# Side-chain changes in a nanobody against a Micrococcales protein

The target is a pyridoxamine 5'-phosphate oxidase N-terminal domain-containing protein from Micrococcales: MTAYEDASPASDADWTRLGAESFVSLGTFRKNGEVVSTPVWIAPDGAALVVTTERSTGKVKRLRRNARVVLQPCSRMGKVEPGAPLVKAVAVVTDTAAAERSATDALGKKYGFQFRAFLTVERFVRRLQRRPGERVILRITRRGAGDDGAD

The starting binder is a 125-residue nanobody: QVQLQESGGGLVQAGGSLRLSCAASGGTSSIDLMGWFRQAPGKEREFVAASIVRSGTTYYADSVRGRFTISRDNAKNTVYLEMNSLKPEDTAVYYCAALVGLFNRGEDGPRHFFWGQGTQVTVSS

Here is the predicted structure of the unmutated complex.
């Protein structure tokens, strides 16, 4: 039994809440089914939610093997309040220029100067010459009630 | 949680010098970087200088390189910005910044900047 099987299909209200939360716990799965949860910045982009991260993180490695995720509102440090919804979804890792522009716009709209300041510091600290594909986008789509058992 | 207190702003003639200070308190062990941003009238807040807390490595915007020096007093959790050869274009509100979550610790958590309230620097010609 995995945390994914314990999670609920997203209601419209839960999906809207997840897109509005300052931080969301993104659960990704090891080969043995163990969930690894990390807090992320997340923003709505159309019907999907988007997260930007680095290609080299464990979450990206796990998502290339298993696209199933669980999402839950959390604090900046990943603390989950009692009663917070645990929602199942699917995340696709993409690294196209179009996906990066769309996600950057969505995150910039939501987080404003916090996001822009981070990108500026990242440029200086990690040198100006970012290699193609170092930043990846997680495009997260919800699983409706009718999607149970499809995988 | 992290609190930043700036001081040292003021009015100075072009070519003059000022030294800004910023003391950090509250949860400071998680700070990866301290530095300075500035916001001129009608412009967005822009990066000025930063120092990596652990290594002491410094970074400067091109517009201030060679004129500004960032330094840090580890014992006081205080960062300084020594500003020399000031120009009217340096006129801005200067904000101290502290960044947590900069370095990947295997699971890349969210970053978060903490900001001071800002100190005005005005350079007259």
């Amino acid at each position: 039994m995995t945390a994914y099987e314990d999670a609920s299909p997203a209601s419209d209200a839960d999906w809207t809440r997840l897109g509005a939360e300052s931080f969301v716990s993104l659960g990704t799965f090891r080969k043995n089914g163990e969930v690894v949860s990390t807090p992320v910045w997340i923003a709505p982009d159309g019907a999907a939610l988007v997260v930007t991260t680095e290609r080299s993180t464990g979450k990206v490695k796990r998502l290339r093997r298993n696209a199933r995720v669980v999402l839950q509102p959390c604090s900046r440090m990943g603390k989950v309040e009692p009663g917070a919804p645990l929602v199942k979804a699917v995340a696709v890792v993409t690294d196209t220029a179009a996906a990066e522009r769309s996600a950057t716009d969505a995150l910039g709209k939501k987080y404003g100067f916090q996001f822009r300041a981070f990108l500026t510091v990242e440029r200086f600290v990690r040198r100006l010459q970012r290699r193609p594909g170092e930043r990846v986008i997680l495009r997260i789509t919800r699983r409706g009630a009718g999607d149970d058992g499809a995988d | 949680q992290v609190q930043l207190q700036e001081s040292g702003g003021g009015l100075v003639q072009a070519g003059g010098s000022l030294r800004l200070s910023c003391a950090a308190s509250g949860g400071t062990s998680s700070i990866d970087l301290m530095g300075w941003f500035r916001q001129a009238p009608g412009k967005e807040r822009e990066f000025v200088a930063a120092s990596i807390v652990r290594s002491g490595t410094t970074y400067y915007a091109d517009s201030v390189r060679g004129r500004f020096t960032i330094s840090r007093d580890n014992a006081k959790n205080t960062v300084y910005l020594e500003m020399n050869s000031l120009k009217p274009e340096d006129t801005a509100v200067y904000y101290c910044a502290a960044l947590v979550g900069l370095f990947n610790r295997g699971e890349d958590g969210p970053r978060h900047f903490f900001w001071g309230q800002g100190t005005q620097v005005t350079v007259s010609s």

The site includes a largely hydrophobic helical face (target F113 to L128) and adjoining strands and loops bearing target F23, W41, E54 and R76. The binder's framework and CDR2 loop meet the helical face, while its CDR3 loop spans both regions. Numbering is sequential along each chain, not by an antibody scheme.

Structures and outcomes are computed, not measured, with each effect taken from a comparison of predicted interfaces. Each round changes binder residues in the parent, the best design so far.

(1) Y59W and D108Y replace a CDR2 tyrosine touching target F124 and V125 and a CDR3 aspartate that hydrogen-bonds to target T53 and K59 near the like-charged E54. In effect, the pair leaves predicted binding about where it was. The pose shifts, W59 loses target V125, and Y108 hydrogen-bonds to target E54 while touching F118 and E122. Losses elsewhere, including binder E107's salt bridge to target R62, may offset the gains.

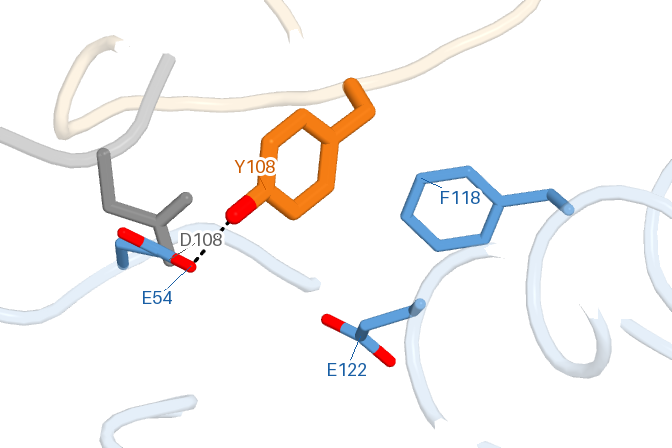
D108Y (old side chain gray, new orange) with target E54, F118 and E122 (blue), the old binder overlaid on the new pose. In every panel, a dashed line is a polar contact in that particular model; the text goes by what most predictions agree on, which may be fewer bonds.

(2) R111L and F113Y alter CDR3, where the arginine pairs with target E54 and touches W41 and F118, and the phenylalanine lies against target A117, F118 and V121. Modelled against the target, this variant shows a large loss in affinity. It cannot be placed reliably, so contacts offer no explanation.

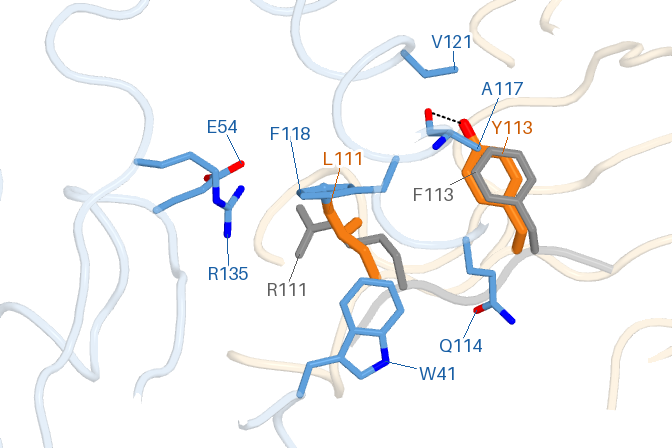
F113Y and R111L with target W41, E54, A117, F118 and V121.

(3) L102M changes a leucine that grazes target V121 and V125, and R111I removes the arginine paired with target E54. The variant is predicted to bind about as well as its parent. M102 settles against target V121, E122 and V125, while I111 keeps only target F118. Added nonpolar contact may compensate for the lost salt bridge.

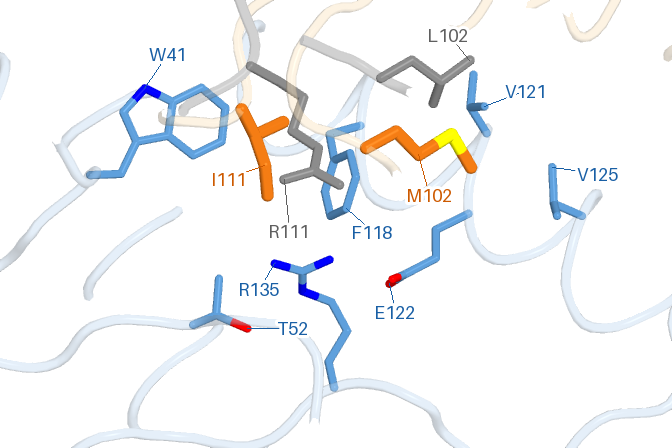
R111I and L102M with target W41, F118, V121, E122 and V125.

(4) D108Q and R111P remove two charges near target E54, the aspartate beside it and the arginine paired with it. Predicted binding goes up, and this variant becomes the parent. Q108 only brushes target T38 and P39, P111 retains target W41 and F118, and binder P110 gains a backbone hydrogen bond to target R76. Proline may favor a useful loop shape, although neither change is isolated.

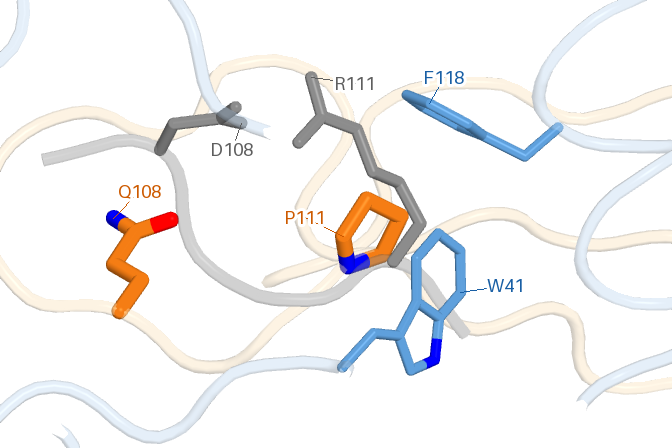
D108Q and R111P with target W41 and F118, the old binder overlaid on the new pose.

(5) Y59I and H112Y replace the tyrosine on target F124 and V125 and a histidine resting on target R76. Together they push predicted binding upward, and both are carried forward. I59 keeps target F124, binder I52 picks up target V125, and Y112 reaches target Q114 as well as R76. The longer aromatic side chain may help by spanning loop and helix, though its share is unknown.

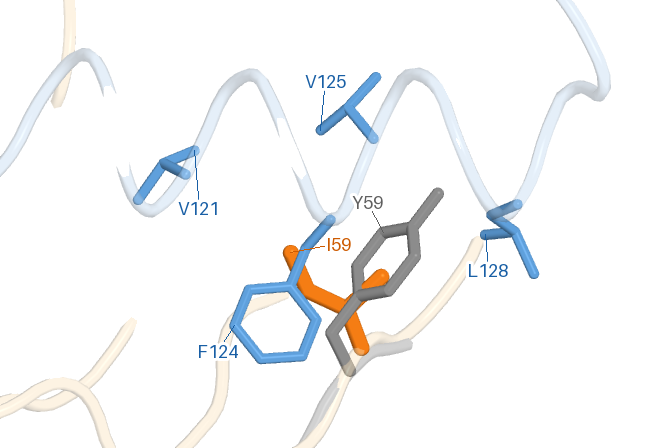
Y59I with target V121, F124, V125 and L128.

(6) N104Q changes an asparagine in faint contact with target T57 and K59, and P111L replaces the proline on target F118. The computed result is a loss in affinity. Q104 skims target P39 and L111 still meets target F118, but binder P110 loses its backbone hydrogen bond to target R76. Removing the proline's constraint may disturb the neighboring backbone.

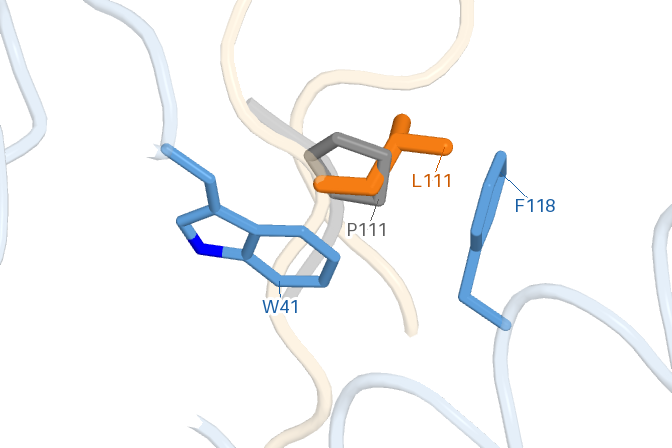
P111L with target W41 and F118.

(7) Y112D replaces the tyrosine on target R76 and Q114, and F113W enlarges the ring on target A117, F118 and V121. Relative to the parent, the variant is modelled as neither clearly stronger nor weaker. D112 forms a salt bridge with target R76 but leaves Q114, which binder W113 now lies against. These exchanges may roughly cancel.

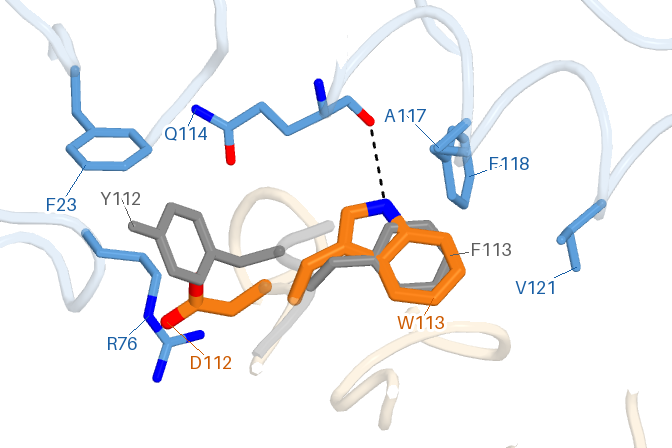
F113W and Y112D with target R76, Q114, A117, F118 and V121.

(8) P111I and F113K change the proline on target F118 and the phenylalanine on target A117, F118 and V121. Expected binding falls sharply. No dependable bound arrangement emerges. A charged lysine plausibly suits this nonpolar patch poorly, and losing the proline may add to the cost.

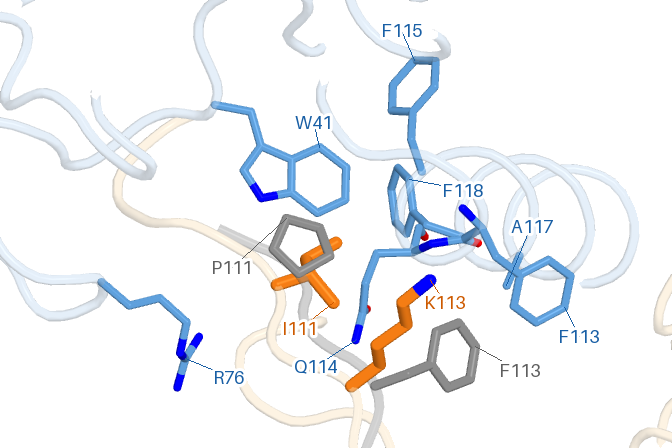
F113K and P111I overlaid on the parent's pose, with target W41, Q114, A117 and F118.

(9) I59L alters the residue on target F124, and E107V replaces a glutamate with no consistent partner in the parent. The pair moves predicted binding essentially nowhere. L59 keeps target F124, and V107 only grazes target M77. A conservative swap and a peripheral change probably leave the main interface intact.

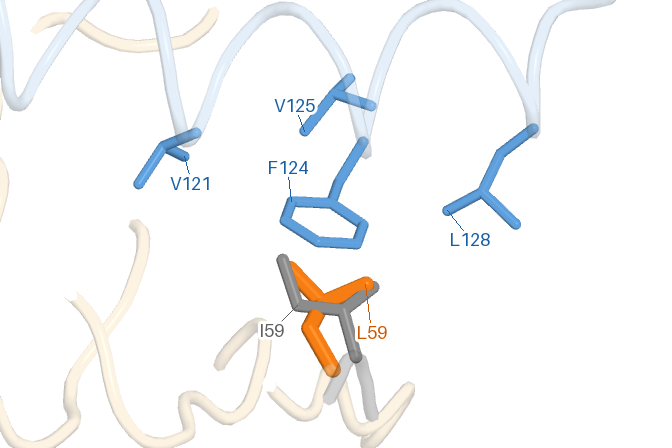
I59L with target V121, F124, V125 and L128.

(10) L102Y replaces a leucine lightly touching target F118 and V125, and P111L replaces the proline on target F118. Against the target, this variant shows a large predicted loss in affinity. Y102 contacts target F118, E122 and V125, and L111 keeps target F118. As in round 6, binder P110 loses its hydrogen bond to target R76, which casts suspicion on the shared P111L.

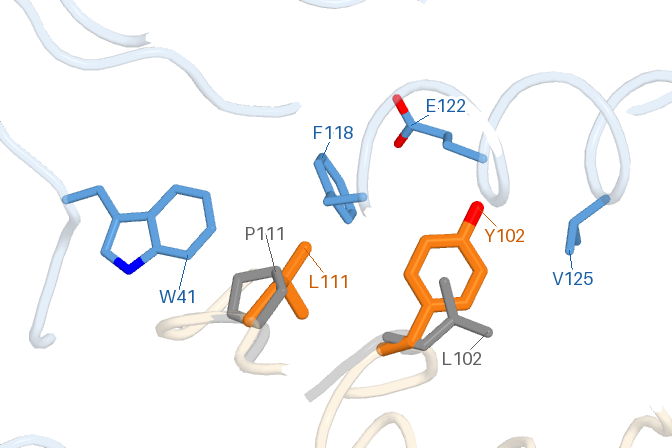
L102Y and P111L with target W41, F118, E122 and V125.

(11) T58W and F103N change residues that just reach target L128 and Q129, respectively. The resulting binder is predicted to be about as strong as the parent. W58 still only brushes target L128, and N103 has no stable partner. Both positions appear too peripheral to matter much.

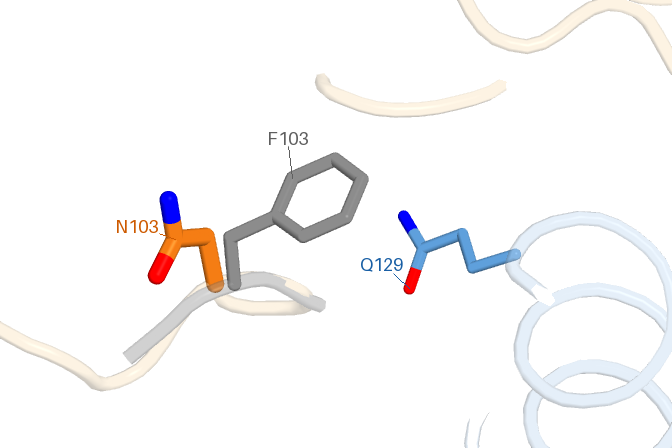
F103N with target Q129.

(12) T58D changes the threonine at the edge of target L128, and G109P replaces a glycine skimming target P39, R76 and M77. Predicted binding stays roughly put. D58 makes no lasting contact, while P109 rests on target R76 and M77. That gain may be offset as binder L33, F37 and F47 lose target V121.

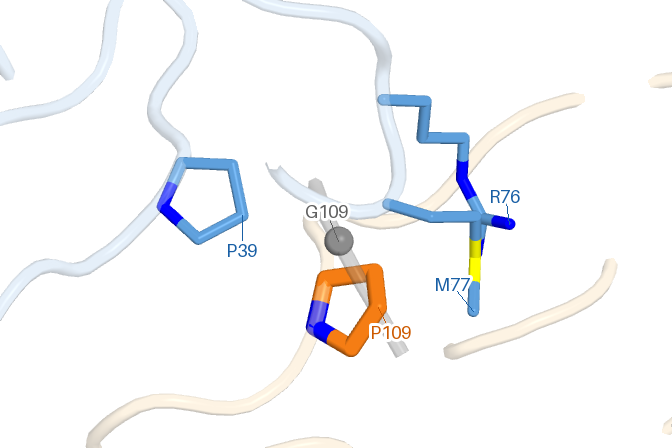
G109P with target P39, R76 and M77.

(13) L99F enlarges a leucine grazing target F118 and V121, and F113W enlarges the ring on those residues and target A117. The pair drives predicted binding steeply downward. F99 now contacts target F118, which W113 does not reach. Since F113W is tolerated alongside Y112D in round 7, the likelier cause is F99 or competition between the two bulky rings.

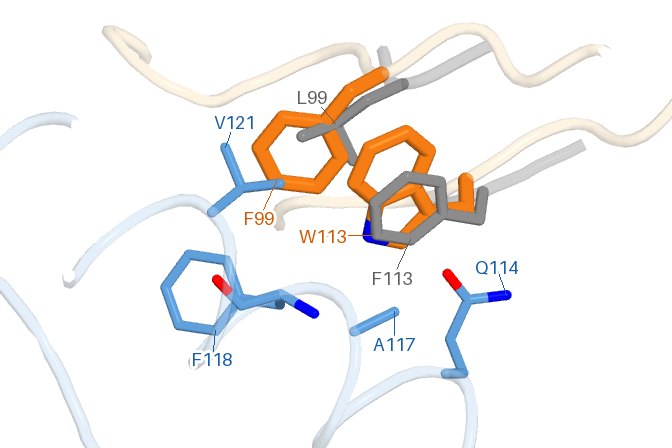
F113W and L99F with target Q114, A117, F118 and V121.

(14) P110Q replaces a proline nestled among target F23, P39, V40, W41 and R76, and F113N removes the ring on target A117, F118 and V121. The modelled outcome is a large loss in affinity. Q110 keeps most of the proline's neighbors, but N113 retains only the backbone hydrogen bond to target Q114. Polar amides are probably poor substitutes on these hydrophobic surfaces.

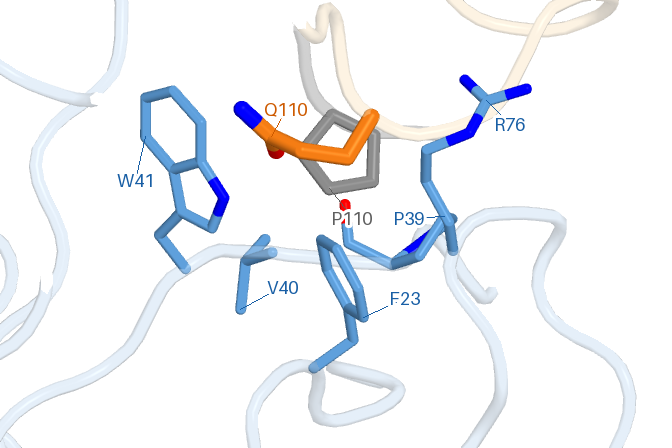
P110Q with target F23, P39, V40, W41 and R76.

(15) F103A trims a ring that scarcely reaches target Q129, and Y112M replaces the tyrosine on target R76 and Q114. The variant is predicted to be a weaker binder than its parent. A103 grazes target E54, and M112 keeps target R76 alone. Losing target Q114 without the compensating contacts of round 7 may explain the decline.

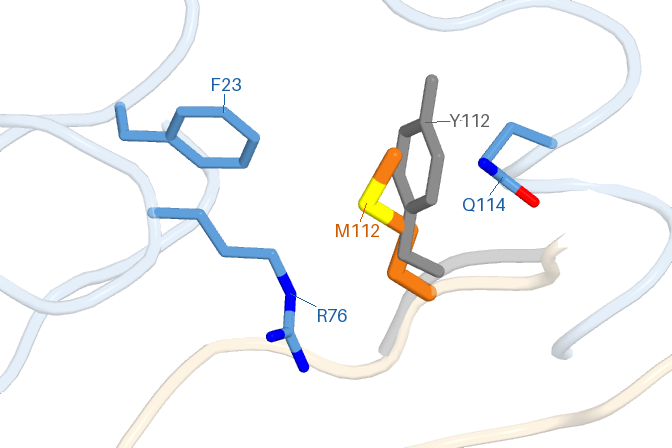
Y112M with target F23, R76 and Q114.

(16) R105K and G106F change adjacent CDR3 residues, neither in steady contact with the target. Predicted binding rises, and the variant becomes the parent. F106 sits among target W41, T52, T53, E54, F118 and R135, with a backbone hydrogen bond to target K59. K105 touches target E54, though near the like-charged target R131. The ring's broad contact probably contributes, but the changes are not tested separately.

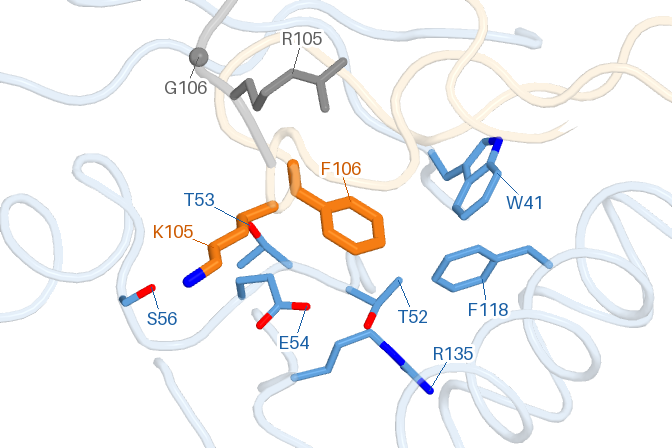
G106F and R105K with target W41, T52, E54, F118 and R135, the old binder overlaid on the new pose.

(17) T57I changes a CDR2 threonine on target L128, and P110F replaces the proline on target F23, V40 and W41. Together they push predicted binding far downward. I57 only skims target L128. F110 keeps the proline's partners and adds target P39 and backbone hydrogen bonds to R76, but binder L99 and L102 lose target V121, and binder K105 loses target E54. The larger ring may displace the rest of the loop.

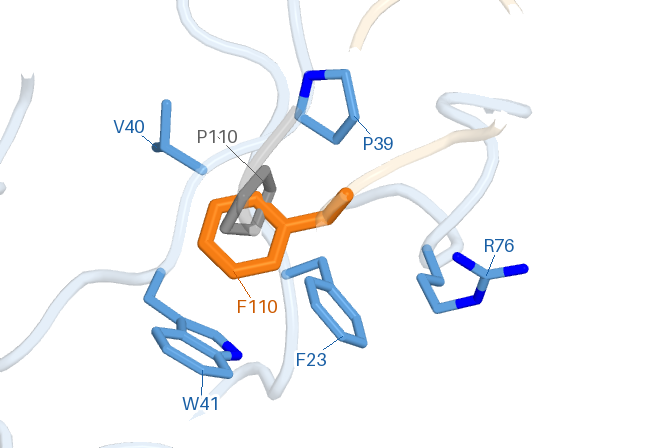
P110F with target F23, P39, V40, W41 and R76.

The best design comes from round 16 and carries Y59I, R105K, G106F, D108Q, R111P and H112Y. It is predicted to bind far better than the start, with a confidently modelled interface. Its sequence is: QVQLQESGGGLVQAGGSLRLSCAASGGTSSIDLMGWFRQAPGKEREFVAASIVRSGTTIYADSVRGRFTISRDNAKNTVYLEMNSLKPEDTAVYYCAALVGLFNKFEQGPPYFFWGQGTQVTVSS

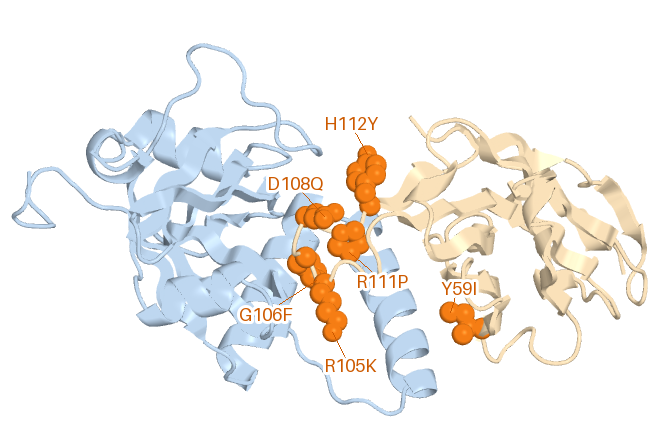
The final complex, with the target pale blue, the binder pale orange and side chains that differ from the start as orange spheres.

Against this target, the predictions favor a largely hydrophobic interface. Binder F37, F47 and W115 cover the helical face, and binder E44 pairs with target R116, although these framework positions remain untested. In CDR2, isoleucine or leucine at 59 suits target F124.

In CDR3, the favored combination has phenylalanine at 106 against target W41 and F118, compact prolines at 110 and 111 beside the target's aromatic rings, tyrosine at 112 spanning target R76 and Q114, and phenylalanine at 113 on target A117. The starting charges at binder 108 and 111 appear dispensable, and binder 58 seems tolerant.

Because all changes come in pairs, the cautions are inferences. The predictions disfavor leucine at binder 111, glutamine or phenylalanine at 110, lysine, asparagine or possibly tyrosine at 113, and enlarging 99 and 113 together. They favor added contact that preserves the loop's fit from 110 to 113.